The target is a thioredoxin-like fold domain-containing protein from Fibrisoma.

Target sequence: MVELIEFGDFMCPGCRKARQPLLAILSRFDSQVNYRYRHFPNRQQSESWLAAVAVEAARRQGKFWPMYHSLFAQRSLCLDNLSALAVQLGLDVNRFLDDLQDERVYHRIEDDQRAGLLLEVSTTPTLVIDGLRFHGGLTQARLIPLIRQHIRRTTAPVLDTVNRSTGQVHWGDTVQ

Starting nanobody (VHH) sequence: EVQLVESGGGLVQAGGSLRLSCVASGINVSKAILAWYRQPPGNERDWVATILRRFTEYADSVKGRFTVSRDNAKNTLYLQMNSLEPEDTATYYCWDLRHQIWGQGTLVTVSS

The predicted pose of the binder on its target:
């Protein structure tokens, strides 16, 4: 199984442009790729931080991926929109609003950003594929051959006969 | 019960400064998600600024001129308005996101 980590920012134009191509790639490789989203919000863009906080607040109620998709679908983001999104997703709105100000939510985002800085991430989106930082545009033409190469490496061992028990595609919380 | 009461509005000349206050009761300003809105005469209510625990947001039209702050001891939200322009003329409202509660508003008139 290939580990694919995206360091992203919901308000970054590059991340938004890359969303459909990336999701198509993940669908193509299904159970062969374990995708994780890690936060790397622009420090100068309050909306970037607000989006990261909102999706982490939703994760505390088991709704990370629904909120992830909703946030990428928004043309713009403000606090009024977040309340409406929380209602649409069936969240407990009072818990959600409490969690928007919970220090544990901010600490999780800061941990992701620190991890990105240690990996010398400087722009979003940045992909890390089996620990190797991919640099450049997130297109199918560039990513499919690279992911196939990494799949061949991870499936080469004869001892690897186990069904990874990850036959399900996980877009969910992968922070373990 | 949650209540918000704005004050500090008035008449000011263009280029001047004014500080608005929003005194809260029934909530803790230090932990609330609060915002300022304004309604120019004959127009819809426009978002001005929002404050959360860790950061603030501003509408592009006021960025660099307006500053939101709070005084937790007085349970009060402030809007400091500098370099005021005639288009800043409006009734200014404080708003609490969690309870969806508005204050009664305070009128700011900027003369040229």
């Amino acid at each position: 199984m290939v580990e694919l980590i995206e360091f992203g920012d919901f308000m970054c134009p590059g991340c938004r442009k890359a969303r459909q191509p990336l999701l198509a790639i993940l669908s193509r490789f299904d159970s062969q790729v374990n995708y994780r989203y890690r936060h790397f919000p622009n420090r100068q863009q309050s909306e970037s931080w607000l989006a990261a906080v909102a999706v982490e607040a939703a994760r505390r109620q088991g709704k990370f991926w629904p909120m992830y998709h909703s946030l990428f679908a928004q043309r713009s983001l403000c606090l009024d929109n977040l309340s409406a999104l929380a209602v649409q997703l069936g969240l407990d709105v009072n818990r959600f609003l409490d969690d928007l100000q919970d220090e544990r939510v901010y600490h999780r985002i800061e941990d992701d950003q620190r991890a990105g800085l240690l990996l010398e991430v400087s722009t979003t989106p940045t992909l890390v594929i089996d620990g190797l930082r991919f640099h450049g545009g997130l297109t199918q033409a560039r990513l499919i051959p690279l992911i196939r190469q990494h799949i061949r490496r991870t499936t080469a061992p004869v001892l690897d006969t186990v069904n990874r028990s990850t036959g399900q595609v996980h877009w969910g919380d992968t922070v373990q | 019960e949650v209540q918000l009461v704005e004050s500090g509005g008035g008449l000011v000349q263009a280029g001047g400064s004014l500080r608005l206050s929003c005194v809260a009761s029934g909530i803790n300003v230090s932990k609330a998600i609060l915002a300022w809105y304004r309604q120019p005469p004959g127009n819809e209510r426009d978002w001005v600024a929002t404050i959360l625990r860790r950061f603030t947001e501003y509408a592009d039209s006021v960025k660099g001129r307006f500053t939101v702050s709070r005084d937790n001891a007085k349970n009060t939200l402030y809007l400091q308005m500098n370099s005021l322009e005639p288009e800043d003329t409006a009734t200014y409202y404080c708003w609490d996101l969690r309870h969806q509660i508005w204050g009664q508003g305070t009128l700011v008139t900027v003369s040229s």

Every structure and effect described here is predicted, and none comes from measurement.

The first candidate carries R53Y+F55L in the binder's CDR2. Predicted binding verdict: improved. The starting nanobody has no reliable placement on the target, whereas here Y53 lies against target Q101 and Y106, and L55 against target W49, L50 and Y106. An aromatic ring and a leucine plausibly suit this largely nonpolar patch, although their contributions cannot be separated. Both are kept, and this candidate becomes the reference, the design on which further substitutions are made and judged.

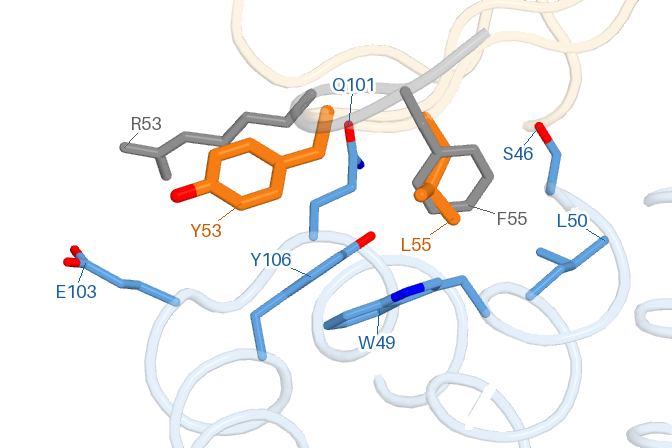
R53Y+F55L near target S46, W49, L50, Q101, E103 and Y106, with old side chains gray, new ones orange and target residues blue. Dashes in these pictures mark polar contacts in a single prediction; some don't hold up in repeat predictions, and the text doesn't count them.

The next candidate makes R54S in CDR2. Its predicted affinity class: severely compromised. In the reference, R54 rests on target Y106 and forms a salt bridge with target E110. Serine has neither the reach nor the charge to do the same, which may be why the complex no longer has a dependable pose. R54 stays.

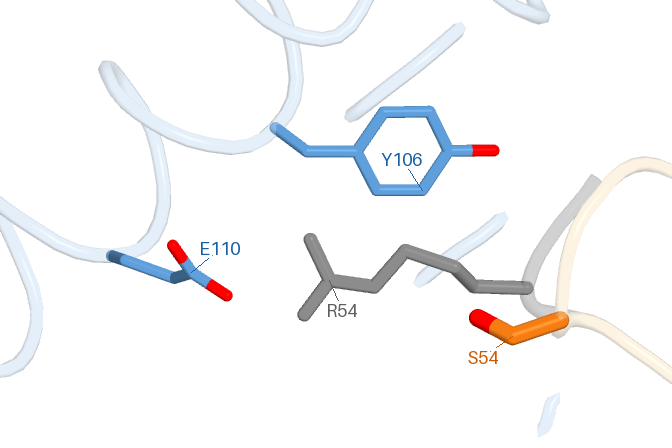
R54S overlaid on the reference pose, beside target Y106 and E110.

The computed effect of L55V on binding is negative. Binder L55 fits against target W49, L50 and Y106, but the valine variant cannot be placed with confidence. Valine is also hydrophobic, yet it is shorter and branches closer to the backbone, so it probably fills this space less well. The reference keeps leucine.

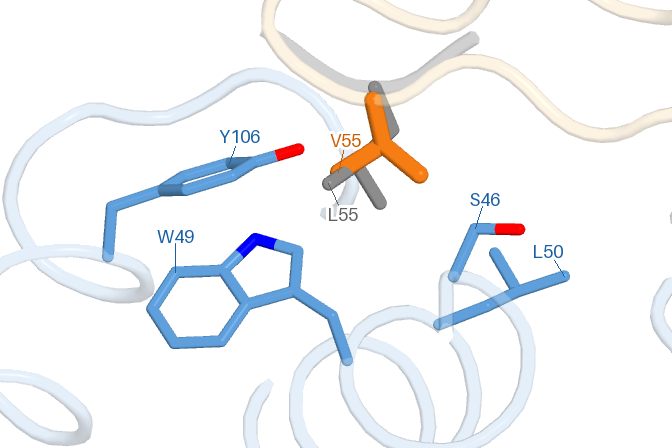
L55V among target S46, W49, L50 and Y106.

For the L97Y variant, altered in CDR3, binding is predicted to improve. The binder's leucine only grazes target L79, D80 and the target's own L97. Tyrosine settles against both target leucines and hydrogen-bonds to target D80 and S83. A ring tipped with a hydroxyl seems well matched to this mixed surface, even though binder I33, T50 and E57 lose their packing on target Q101, L79 and S46, respectively. Y97 joins the reference.

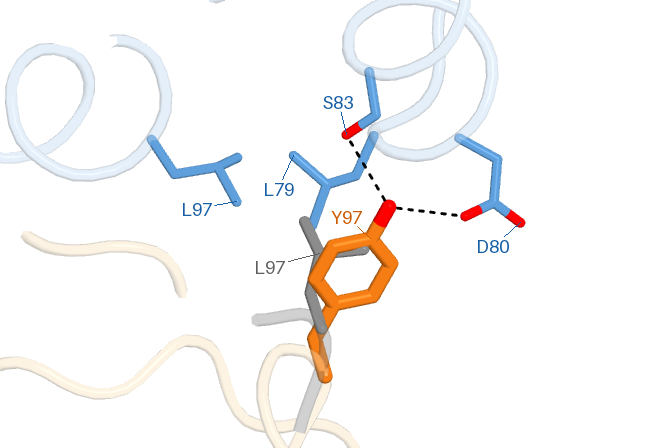
Binder L97Y with target L79, D80, S83 and L97.

The short version for T56S+Y97E: much worse binding is expected. In the reference, binder T56 makes a backbone hydrogen bond to target S46, and Y97 supplies both packing and hydrogen bonds. The candidate has no convincing pose. Glutamate removes the ring and would bring a negative charge near target D80, a plausible cause, though a cost from S56 cannot be excluded. Neither substitution is retained.

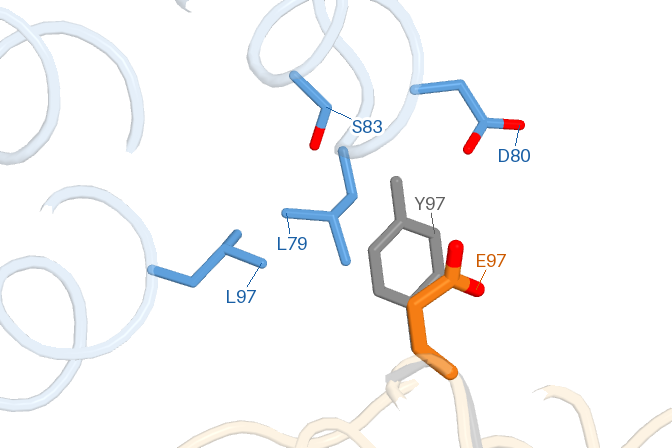
Y97E superimposed on the reference pose, with target L79, D80, S83 and L97.

Computationally, the binder carrying A32R+R98F compares very unfavorably with the reference. A32 in CDR1 only brushes target Q101, but R98 in CDR3 forms a salt bridge with target D98, leans on target L97 and hydrogen-bonds to the backbone of target N94. After the substitutions, the binder's placement is uncertain. Phenylalanine cannot replace those polar interactions, and arginine at position 32 may crowd the interface. Either could be responsible, and both are dropped.

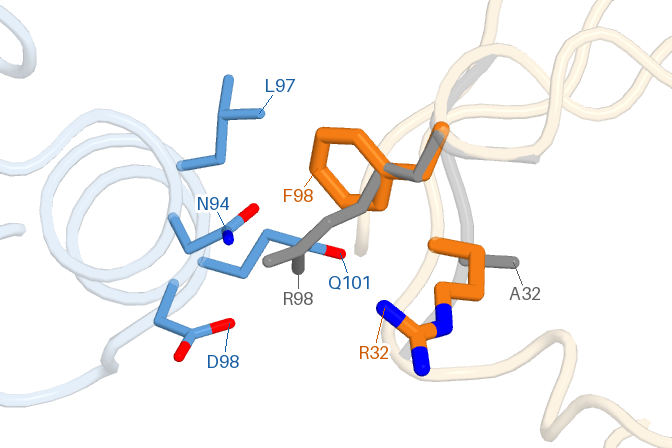
A32R+R98F laid onto the reference pose, near target N94, L97, D98 and Q101.

Predicted binding verdict for Y97K in the binder: worsened. Lysine still meets target L79 and makes a salt bridge with target D80, but lacks tyrosine's contacts with target S83 and L97. Binder R98 also loses its hold on target N94 and L97, while I33 gains packing on target L97 and Q101. A complementary charge apparently does not make up for the ring's broader fit, so Y97 remains.

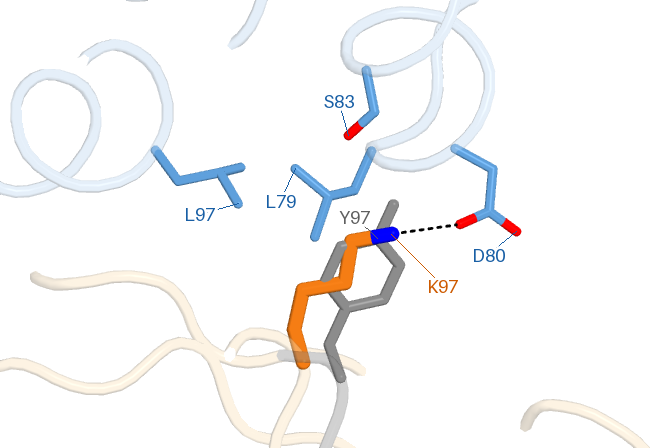
Y97K alongside target L79, D80, S83 and L97.

The modelled affinity class for S30D+L55V is compromised. S30 in CDR1 lightly touches target Q101, and aspartate there finds no lasting partner. V55 keeps target Y106 but no longer reaches W49 or L50, and binder E57 loses its hydrogen bond to target S46. This fits the earlier suggestion that valine is too short, although D30 may add to the cost. The reference is unchanged.

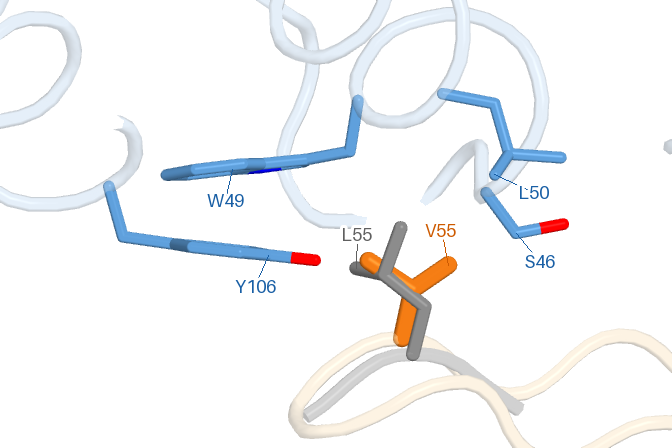
L55V facing target S46, W49, L50 and Y106.

The predicted effect of L55W+Y97L on binding is strongly negative. The reference uses L55 around target W49 and Y97 around target D80, while this candidate adopts no trustworthy pose. Restoring leucine at binder position 97 gives up the hydroxyl, but an earlier reference docks with that same leucine. Suspicion therefore also falls on tryptophan, which may be too bulky for position 55. Both substitutions are discarded.

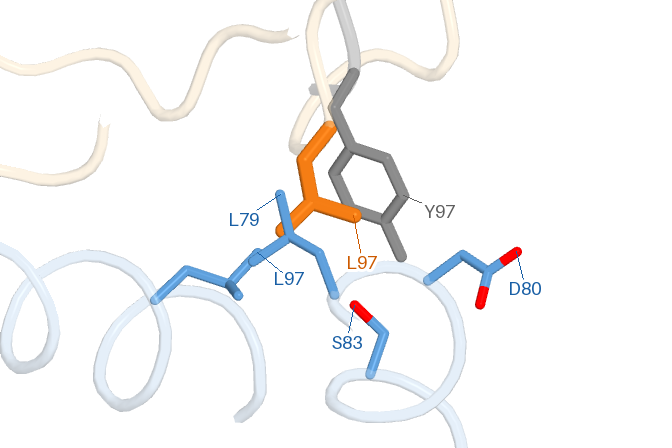
Binder Y97L next to target L79, D80, S83 and L97.

With E57L in CDR2, binding to the target is expected to improve. Glutamate offers a hydrogen bond to target S46, whereas leucine packs along target S46, E47 and L50. It probably helps by extending the nonpolar contact around L50 and removing a negative charge near E47. Elsewhere, binder I33 gains packing on target L97 and Q101, and R98 loses its hydrogen bond to the backbone of target N94. L57 is carried forward.

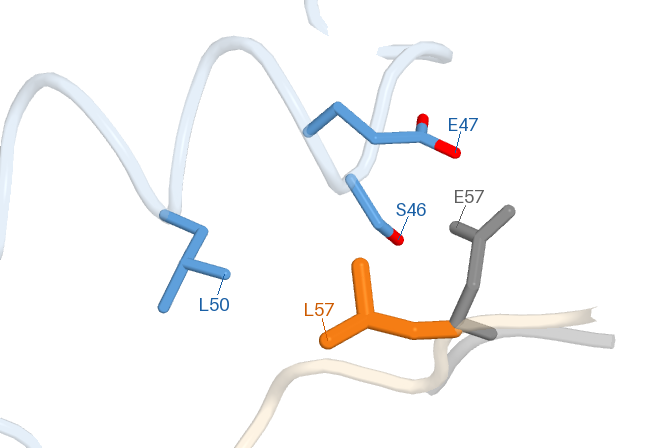
E57L with target S46, E47 and L50.

In short, L52E in CDR2 is predicted to bind far worse. Binder L52 nestles against target L79, L100 and Q101, and with glutamate no clear pose emerges. Burying a carboxylate beside leucines would strip away its water without offering a countercharge, a likely reason for the result. The substitution is rejected.

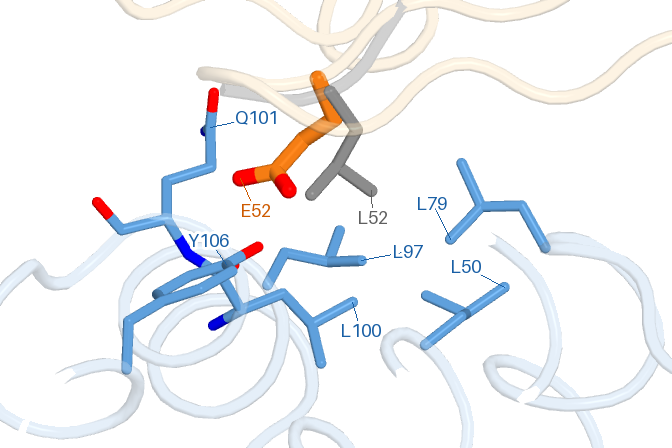
L52E overlaid on the reference pose, among target L50, L79, L97, L100, Q101 and Y106.

In the computation, the binder carrying L52F+Q100R compares favorably with the reference. F52 keeps leucine's contacts with target L79, L100 and Q101 and also reaches L50. In CDR3, Q100 has no steady partner, and R100 only skims target V93 and N94. Framework Y37 gains a hydrogen bond to target D80, framework W47 meets target C78, and R98 packs against target N94. Meanwhile, binder I33 loses target L79, and Y97 loses target S83 and L97. Fuller packing by the ring is a reasonable explanation, but neither substitution is tested alone. Both enter the reference.

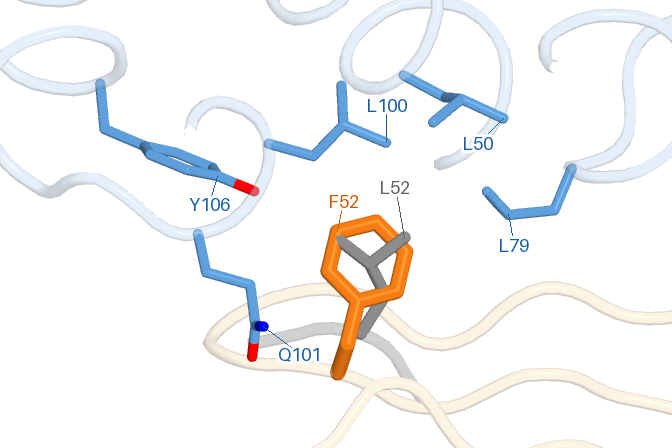
L52F surrounded by target L50, L79, L100, Q101 and Y106.

Predicted binding verdict for R54K: steady. Like arginine, lysine lies on target Y106 and pairs with target E110, and binder I33 regains contact with target L79. Taken with the serine variant, this suggests that position 54 needs a long, positively charged side chain, and that either will serve. With no clear gain, the reference retains R54.

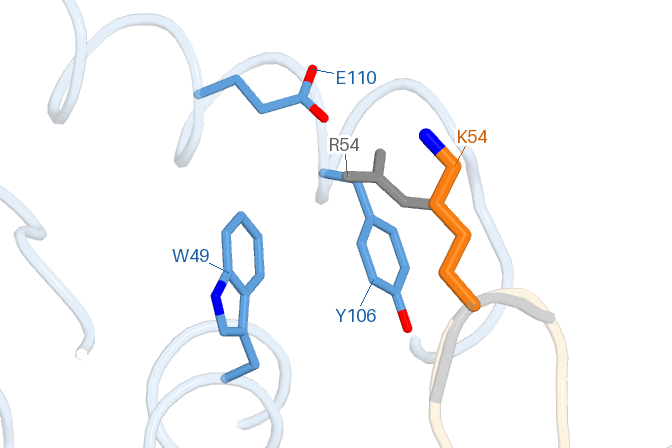
R54K beside target W49, Y106 and E110.

For F52L+Y97L, the computed affinity class is compromised. L52 holds target L100 and Q101 but gives up L50 and L79. Binder L97 touches target L79 and L97, yet cannot hydrogen-bond to D80 as tyrosine does. Binder W47 and R98 lose packing on target C78 and N94, respectively, though I33 picks up target L79. The aromatic pair appears to fit better than the leucines, and it stays.

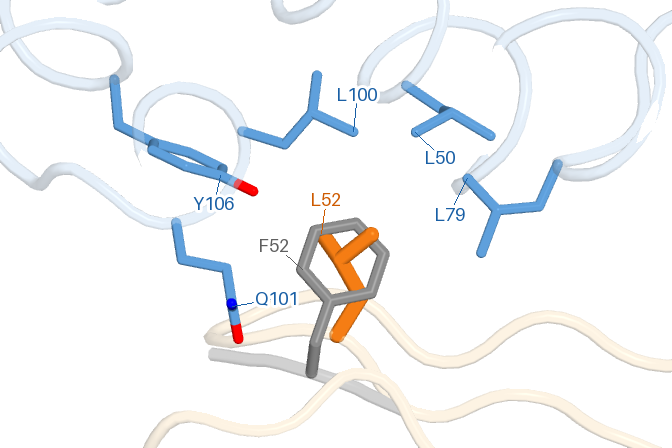
F52L with target L50, L79, L100, Q101 and Y106.

The modelled effect of F52D on binding is sharply negative. Phenylalanine spans target L50, L79, L100 and Q101, while the aspartate variant has no well-defined position on the target. As with glutamate, the likely problem is an acidic group in a leucine-lined site, here with less bulk as well. F52 is kept.

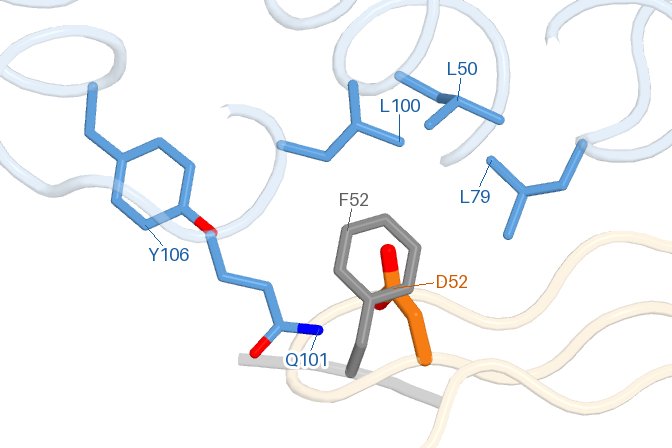
F52D amid target L50, L79, L100, Q101 and Y106.

For the T50I+T56P variant in CDR2, predicted binding deteriorates. Binder position 50 makes only glancing contact with target L79 either way, and P56 preserves the backbone hydrogen bond to target S46. New backbone hydrogen bonds link binder A32 and Y53 to target Q101, and F52 to target Y106. However, Y37 loses its bond to target D80, and W47 and F52 lose packing on target C78 and Q101, respectively. Contacts at the substituted positions do not explain the result, though the loop may have shifted. Neither substitution is adopted.

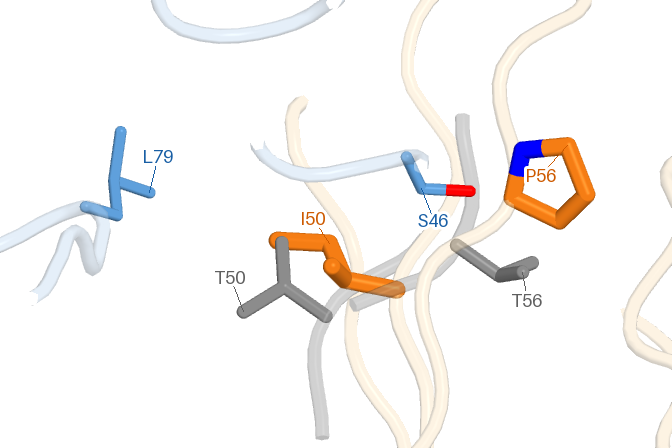
T50I+T56P near target S46 and L79.

The best design overall carries L52F+R53Y+F55L+E57L+L97Y+Q100R. It has a confidently modelled interface and is predicted to bind far better than the starting nanobody.

Final sequence: EVQLVESGGGLVQAGGSLRLSCVASGINVSKAILAWYRQPPGNERDWVATIFYRLTLYADSVKGRFTVSRDNAKNTLYLQMNSLEPEDTATYYCWDYRHRIWGQGTLVTVSS

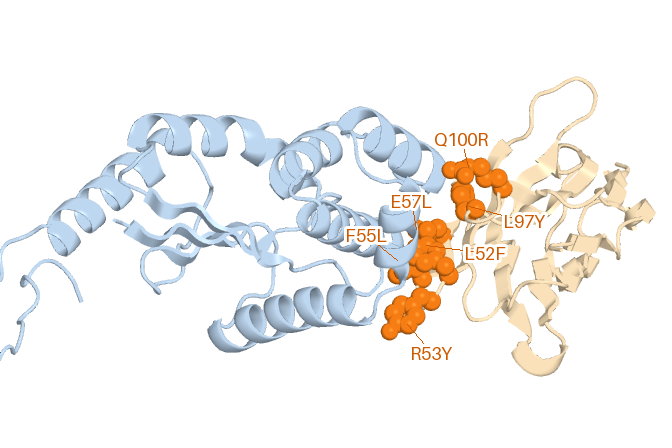
The final complex, with the target pale blue, the binder pale orange and side chains that differ from the start as orange spheres.

The predictions favor a binder that covers this mostly helical site with a hydrophobic CDR2. That means phenylalanine at position 52 against target L50, L79 and L100, tyrosine at 53 against target Q101, E103 and Y106, leucine at 55 against target W49, L50 and Y106, and leucine at 57 beside target S46, E47 and L50. In CDR3, they prefer tyrosine at 97, which combines packing on target L79 with a hydrogen bond to D80.

Around this core, the favored design answers the target's acidic residues with positive charges: arginine or lysine at 54 for E110, R98 for D98, and framework K63 for E47. Binder I33, Y37 and W47 add support, as do backbone hydrogen bonds at K31 and T56.

The predictions argue against acidic residues at binder position 52, serine at 54, valine at 55, glutamate at 57, and lysine or leucine at 97. Tryptophan at 55, proline at 56, glutamate at 97 and phenylalanine at 98 also warrant caution, although each appears only alongside another substitution.